# A nanobody against a Trichoderma cyanovirin-N domain protein

The starting design was a 123-residue nanobody for which no reliable position on the target could be modelled. The target was a cyanovirin-N domain-containing protein from Trichoderma, possibly a single domain of it. Every structure and outcome described here was computed, and none was confirmed by experiment.

Target sequence: MKFSTTQLLATLGFASYVAADFHVLTGPCSIAPGWGGSLEDYAVACPSNYYNCNCMLNGDRAGHVISGQTPRYGIHNTGSNYFELSGMCGVGNMNFYLQGDGTWLFYIAGGDGTVQGQCWPGDNSIKDCNAFSAACSLSNILVCYSYICEP

Starting nanobody: QVQLQESGGGLVQAGGSLRLSCTTSGLPPYIRVLSWFRQAPGEEREFVGAIRRRGDGTDYADSVKGRFTISRDNAKNTFYLQMNSLKTEDTAVYYCAAATFLLELRESDFRYWGQGTQVTVSS

This is the structural model for those sequences.
Amino acid sequence: MKFSTTQLLATLGFASYVAADFHVLTGPCSIAPGWGGSLEDYAVACPSNYYNCNCMLNGDRAGHVISGQTPRYGIHNTGSNYFELSGMCGVGNMNFYLQGDGTWLFYIAGGDGTVQGQCWPGDNSIKDCNAFSAACSLSNILVCYSYICEP
Amino acid sequence: QVQLQESGGGLVQAGGSLRLSCTTSGLPPYIRVLSWFRQAPGEEREFVGAIRRRGDGTDYADSVKGRFTISRDNAKNTFYLQMNSLKTEDTAVYYCAAATFLLELRESDFRYWGQGTQVTVSS
């Protein structure tokens, strides 16, 4: 059942009970000098079973922000309450909505309105990824629980 | 839906010139790199060159530096490969491709691909 996550999410205090399905990461990417030498904001979602720089920089199996804005660690006044990710893990695009408790609920865009899962603030651990044209320092800002990326 | 479409391939004599076009549609804003690859019969696809989608930045394989130039026309969602001083070893199917970042210049680093256009350089 890809779309029923409510019972699993009720066990929030016992993270070892239910493994996270995917993560959202954000951070700056320093573009190499030969490529213009700029500092750019970047956001990406990666499945927990493909949590590596190939997903994060290559785009393989990744979800990418296509509208709205994710939360950002360490940046005041982000103000974000909505974002949309490109499809990942064989599903369509997903819409994320901030809740009053600081979590995010998400839905398949154009779907039947069923809550697909829920995200909590991440641990803000940093993943450094380097490519020929850029170096990125990405913080784990959301930990998301659902069945959309399970094997 | 992301689409990349090559055009402009054909037959040309050695020493001649040819310009390929890649028209893009639906490229998401996180895509930052547009690239050309080529594949000769029986060979793996090889990197030819790349251009940053927005702003400055190009890179070329050593075998084509000084002879090939990549440019773009963002108003037409099109980027080009200008090929000068063509050699018979430039004969290949040429592909355009798109990626988030330029990683290690391998085929697997690019998420979106065109269908290819044949370039044949006769002696």

Residues are numbered sequentially along each chain rather than by an antibody scheme. Each step edited the template, the best design up to that point, and was compared with it.

## Step 1: F101->Q

In silico, the affinity of the F101->Q variant declined relative to the template. A polar amide replaced an aromatic ring in the binder's CDR3. Neither design had a dependable pose, so contacts could not explain the decline. F101 was kept.

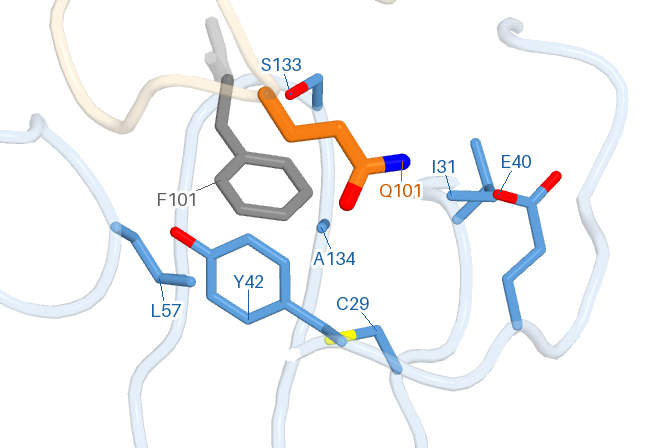
F101->Q with target I31, E40, Y42 and L57, showing the old side chain in gray, the new one in orange and target residues in blue. Throughout, dashed lines are the polar contacts of just the one model drawn; the text counts only contacts that most of the models share.

## Step 2: T100->N and F101->V

With T100->N and F101->V together in CDR3, the predicted interaction suffered. The pair introduced an amide and removed the ring, but the placement remained uncertain and neither edit could be singled out. Both were discarded.

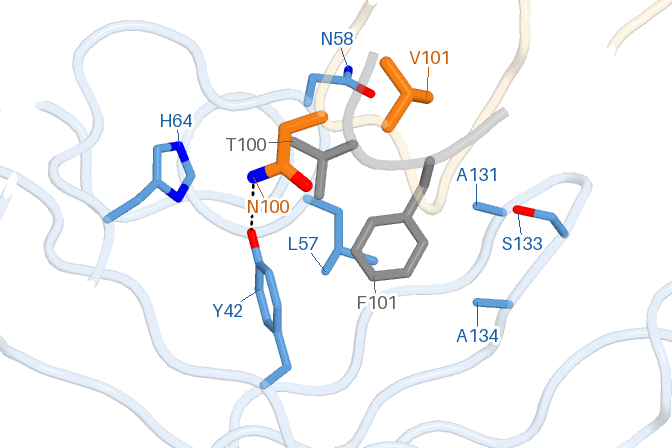
T100->N and F101->V with target Y42, L57, N58 and H64.

## Step 3: R32->D

The R32->D variant was predicted to bind about as well as the template. The edit reversed a charge in CDR1, but without a settled pose the tie said little about that charge's role. R32 stayed.

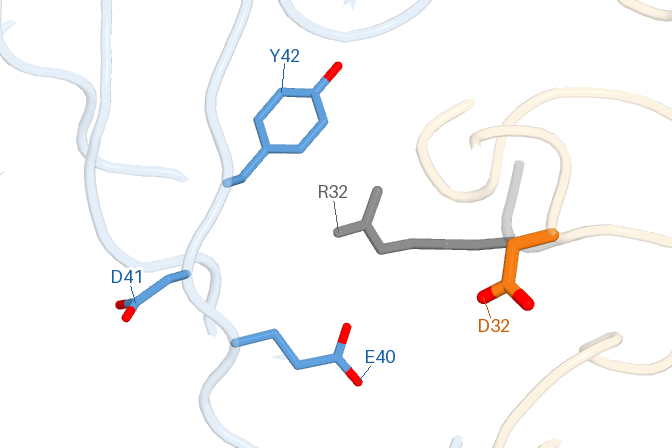
R32->D with target E40, D41 and Y42.

## Step 4: Y30->M and F110->I

Set against the template, the variant with Y30->M and F110->I was predicted to bind more weakly. Aromatic rings in CDR1 and CDR3 gave way to aliphatic side chains. There was still no trustworthy pose from which to assign a cause, and both edits were dropped.

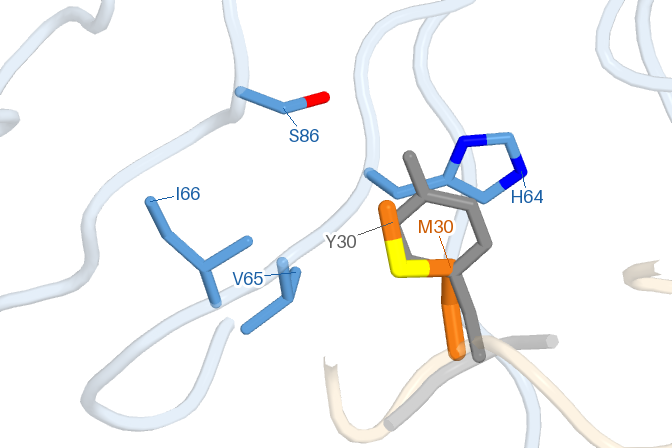
Y30->M with target H64, V65, I66 and S86.

## Step 5: L102->P

It appeared that L102->P left the predicted affinity far higher. The nanobody now took a defined position, with the backbone of P102 in CDR3 hydrogen-bonded to the backbone of target F132.

Proline's ring restricts backbone rotation. Since the contact used the main chain, the gain plausibly came from holding CDR3 in a shape that suited the target. This variant became the template.

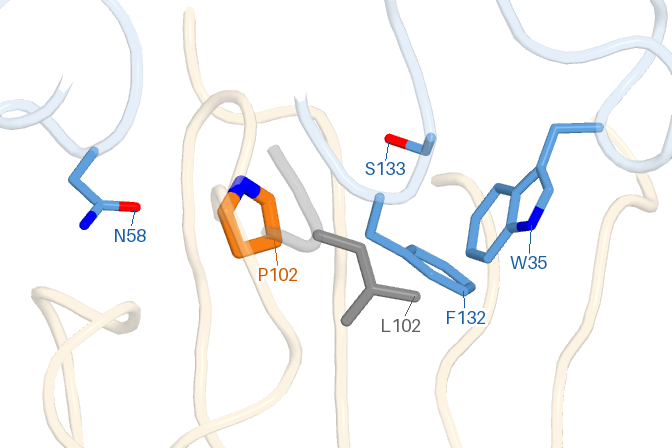
L102->P with target W35, N58, F132 and S133.

## Step 6: F101->Y

Evaluated in silico, F101->Y proved an upgrade. The binder's F101 had rested against target C29, I31, Y42, L57, A134 and C136, with a backbone hydrogen bond to L57. Tyrosine preserved all of this except the I31 contact and added a hydrogen bond to target E40.

The site thus seemed to suit a ring that filled its largely nonpolar interior while offering a hydroxyl to the nearby carboxylate. Y101 was carried forward.

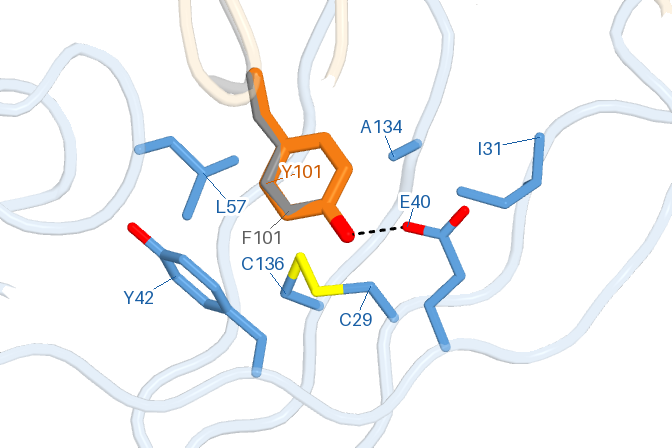
F101->Y with target C29, E40, Y42, L57, A134 and C136.

## Step 7: D56->G and T100->V

With D56->G and T100->V, computed affinity improved over the template. Position 56 in CDR2 only grazed target W35 and G36 before and after, while position 100 in CDR3 stayed against target Y42. Elsewhere, binder R111 gained packing with target G59 and a hydrogen bond to the backbone of N58.

Valine retains threonine's branched shape with a methyl in place of the hydroxyl, which may have suited the neighbouring ring. Glycine removed a charge and added flexibility. Their contributions could not be separated, and both entered the template.

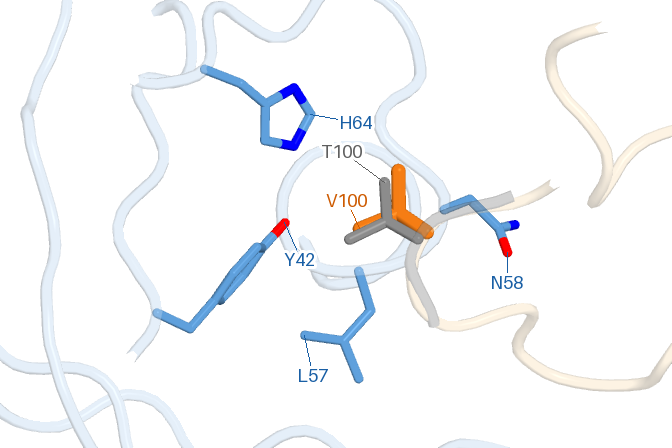
T100->V with target Y42, L57, N58 and H64.

## Step 8: L103->Y

The modelled interaction suffered severely with L103->Y. In CDR3, L103 had nestled against target C53, L57, N58 and A131, its backbone hydrogen-bonded to N58 and F132. Tyrosine reached target N130 but lost the N58 packing and those hydrogen bonds, and binder P102 lost its bond to F132 as well.

The larger ring probably pushed the loop out of register with the target. L103 was retained.

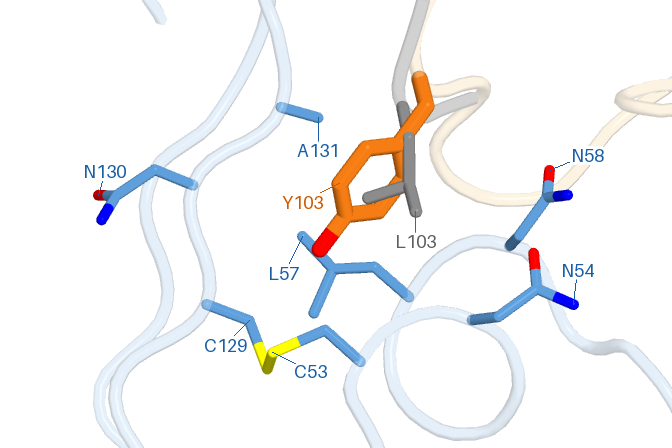
L103->Y with target C53, L57, N58, N130 and A131.

## Step 9: I51->L

The I51->L variant was expected to bind about the same as the template. Either isomer at this CDR2 position merely brushed target W35, so the change in branching had little to act on. Binder R52 gained a hydrogen bond to the backbone of target G37 without evident benefit. I51 stayed.

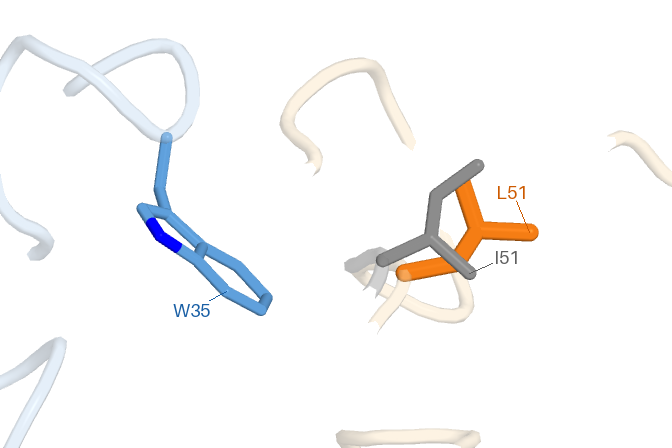
I51->L with target W35.

## Step 10: Y101->L

Compared with the template, Y101->L gave weaker predicted binding. Leucine kept contact with target Y42 and L57, including the backbone bond, but lost C29, A134, C136 and the hydrogen bond to E40. Binder L103 picked up target N54, while binder R111 lost its contacts with N58 and G59 and its salt bridge to D60.

Hydrophobicity alone was apparently insufficient without tyrosine's reach and hydroxyl. The edit was set aside.

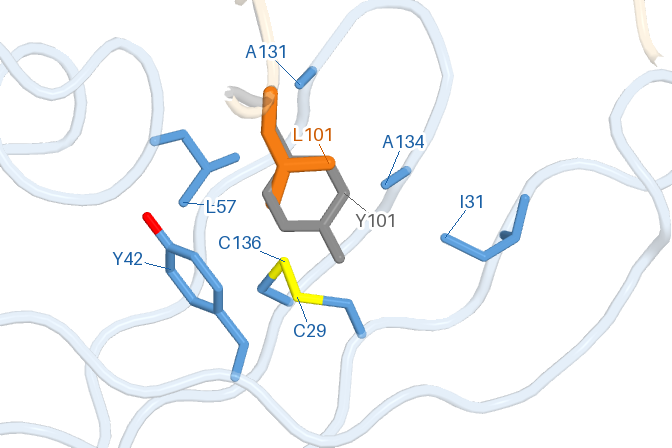
Y101->L with target C29, Y42, L57, A134 and C136.

## Step 11: G57->D and T58->V

Together, G57->D and T58->V appeared to leave computed affinity lower. In CDR2, binder G57 had only skimmed target G34 and W35. Aspartate packed against them and hydrogen-bonded to the backbone of W35 and G36, while valine at binder position 58 lost threonine's faint contact with W35.

The added contacts did not explain the decline. Stripping water from a carboxylate may have cost more than it returned, but either edit could have been responsible. Neither was kept.

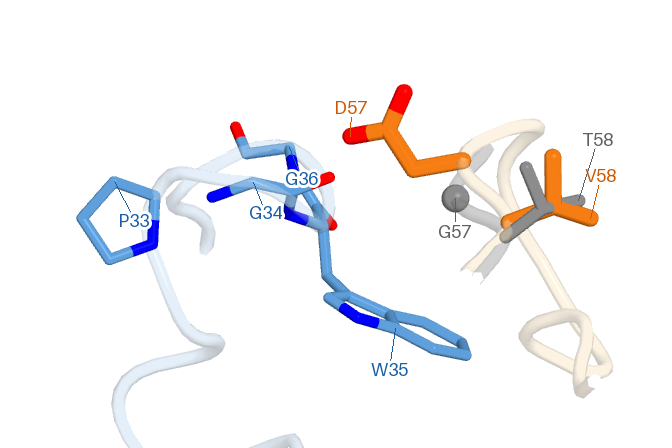
G57->D and T58->V with target G34, W35 and G36.

## Step 12: Y101->L and L103->F

Examined in silico, Y101->L with L103->F was a large downgrade. Binder L101 gained contacts with target I31 and S133 but lost C29, C136 and the bond to E40. Binder F103 kept the backbone bond to target F132 and touched N54, but lost N58. Farther away, binder R32 and R52 gained contacts with I31, while V33, A50 and R52 lost contacts with target W35.

Y101->L alone had done less harm, suggesting that a ring at 103 again disturbed the fit. The template was unchanged.

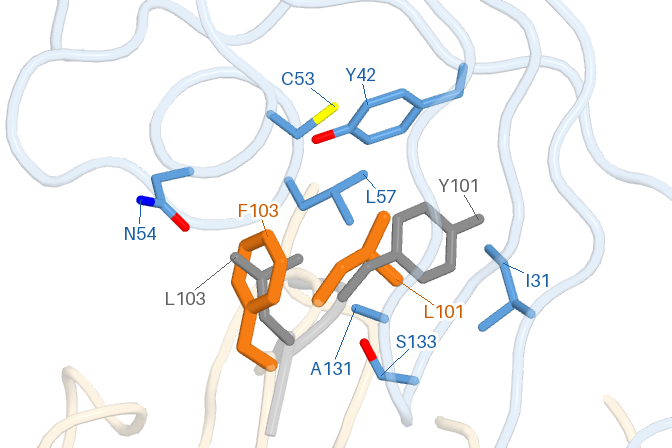
Y101->L and L103->F with target I31, Y42, C53, N54, L57 and A131.

## Step 13: P102->S

In silico, the affinity of the P102->S variant fell far below the template's. Where proline had made its backbone bond to target F132, serine left no reliable pose at all. Both leucine and serine could in principle form that bond, so their poor showing pointed to proline's rigidity as the useful property. P102 remained.

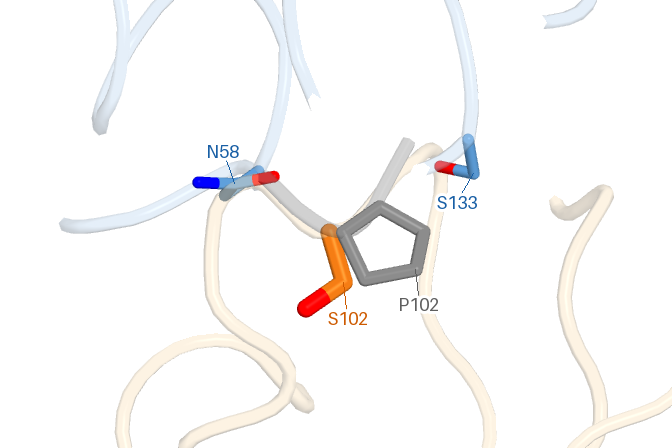
P102->S with target N58 and S133.

## Step 14: G56->L

The predicted interaction was essentially unaffected by G56->L. Like glycine, leucine made only glancing contact with target W35 and G36, and a new hydrogen bond from the backbone of binder T58 to W35 brought no clear gain. This CDR2 position seemed too peripheral for size to matter. G56 stayed.

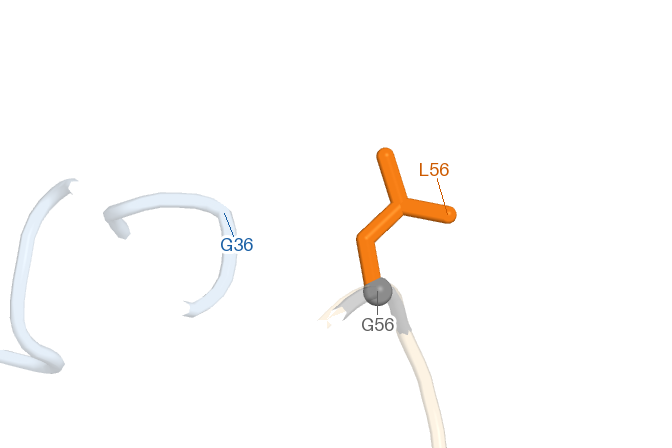
G56->L with target G36.

## Step 15: L103->I

The L103->I variant was modelled to bind about as well as the template. Isoleucine reproduced leucine's packing against target C53, L57, N58 and A131 and its backbone bonds to N58 and F132. The site evidently tolerated different branching at the same volume, in contrast to the aromatic replacements. L103 was kept.

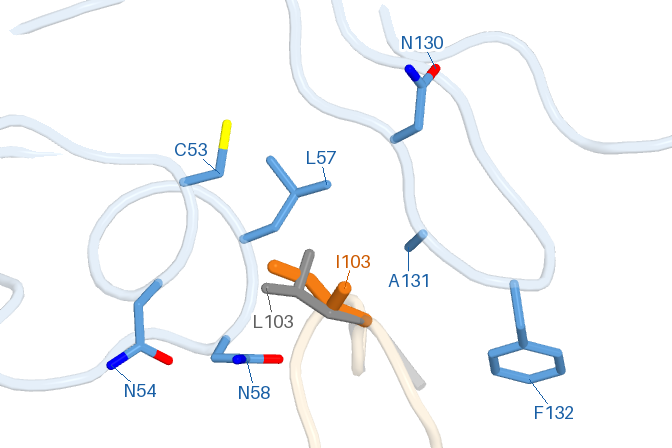
L103->I with target C53, L57, N58, A131 and F132.

## Step 16: V100->N

Relative to the template, V100->N gave far weaker predicted binding. Asparagine kept valine's contact with target Y42 and added hydrogen bonds to Y42, H64 and the backbone of L57, while binder R111 lost its bond to the backbone of target N58.

The new bonds may not have repaid the cost of burying an amide. Valine and threonine also both branch close to the backbone, which may have helped shape CDR3. V100 was retained.

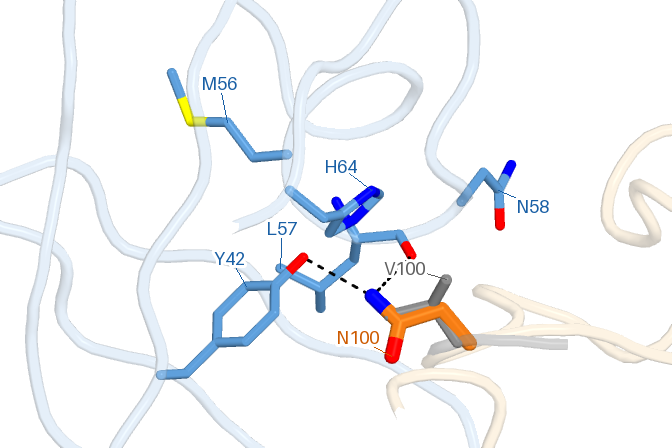
V100->N with target Y42, L57, N58 and H64.

## Step 17: G57->F

It seemed that G57->F left the predicted affinity where it was. In place of glycine's light contact with target G34 and W35, the ring lay against W35 and G36. The contacts did not show why this extra packing at the CDR2 edge earned nothing. G57 stayed.

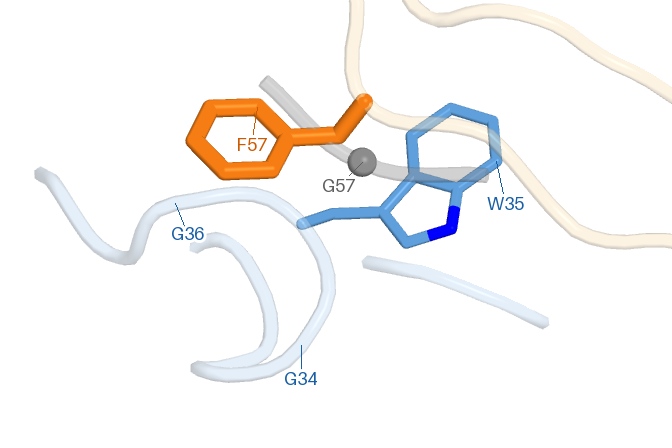
G57->F with target G34, W35 and G36.

## Step 18: R32->F

Assessed in silico, R32->F was a downgrade. In CDR1, R32 had formed a salt bridge with target E40 and a hydrogen bond to the backbone of D41. Phenylalanine exchanged these for packing against target Y42. Binder V100 gained contact with target N58 and Y101 with I31, while R111 lost G59.

This acidic patch appeared to prefer a positive partner. The earlier tie with aspartate had come before the nanobody had a defined pose, when there was no established salt bridge to lose. R32 was kept.

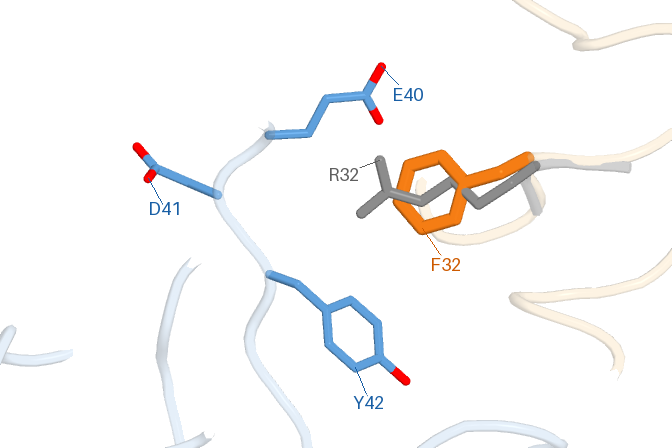
R32->F with target E40, D41 and Y42.

## The final design

The best design carried D56->G, T100->V, F101->Y and L102->P. It was predicted to bind far better than the starting nanobody, with a confidently modelled interface.

Final sequence: QVQLQESGGGLVQAGGSLRLSCTTSGLPPYIRVLSWFRQAPGEEREFVGAIRRRGGGTDYADSVKGRFTISRDNAKNTFYLQMNSLKTEDTAVYYCAAAVYPLELRESDFRYWGQGTQVTVSS

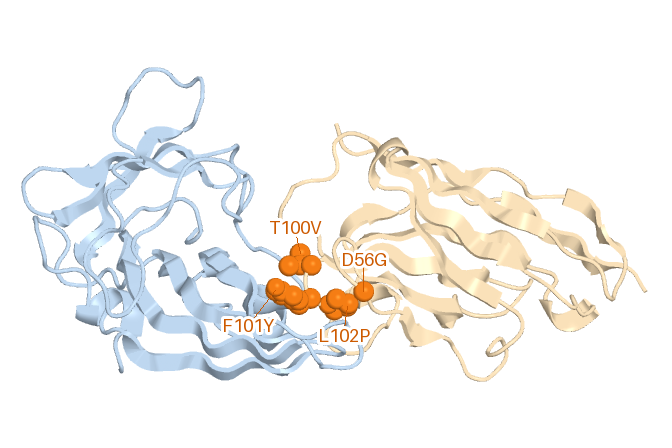
The final complex, with the target in pale blue, the binder in pale orange and side chains that differ from the start as orange spheres.

## What the predictions favored

The predictions favored an interface built around binder positions 100 to 103: a small branched residue, valine in the best design, against target Y42; tyrosine reaching across target L57, C29 and C136 to E40; proline supporting the backbone pairing with target F132; and leucine or isoleucine against target C53, L57 and A131.

Around this core, binder R32 and R52 paired with target E40, and R111 with D60. Binder V33, A50 and R52 covered target W35, D59 and L105 met target F132, D109 bonded to N58, and Y30 lay against H64 and I66. Of these, only R32 was edited on its own.

The predictions disfavored asparagine at 100, losing the ring at 101, replacing proline at 102, aromatic bulk at 103 and trading R32 for a nonpolar ring. Single hydrophobic substitutions at 51, 56 and 57 offered no clear gain. Preserving the shape and backbone pairing of CDR3 appeared to matter more than adding contacts.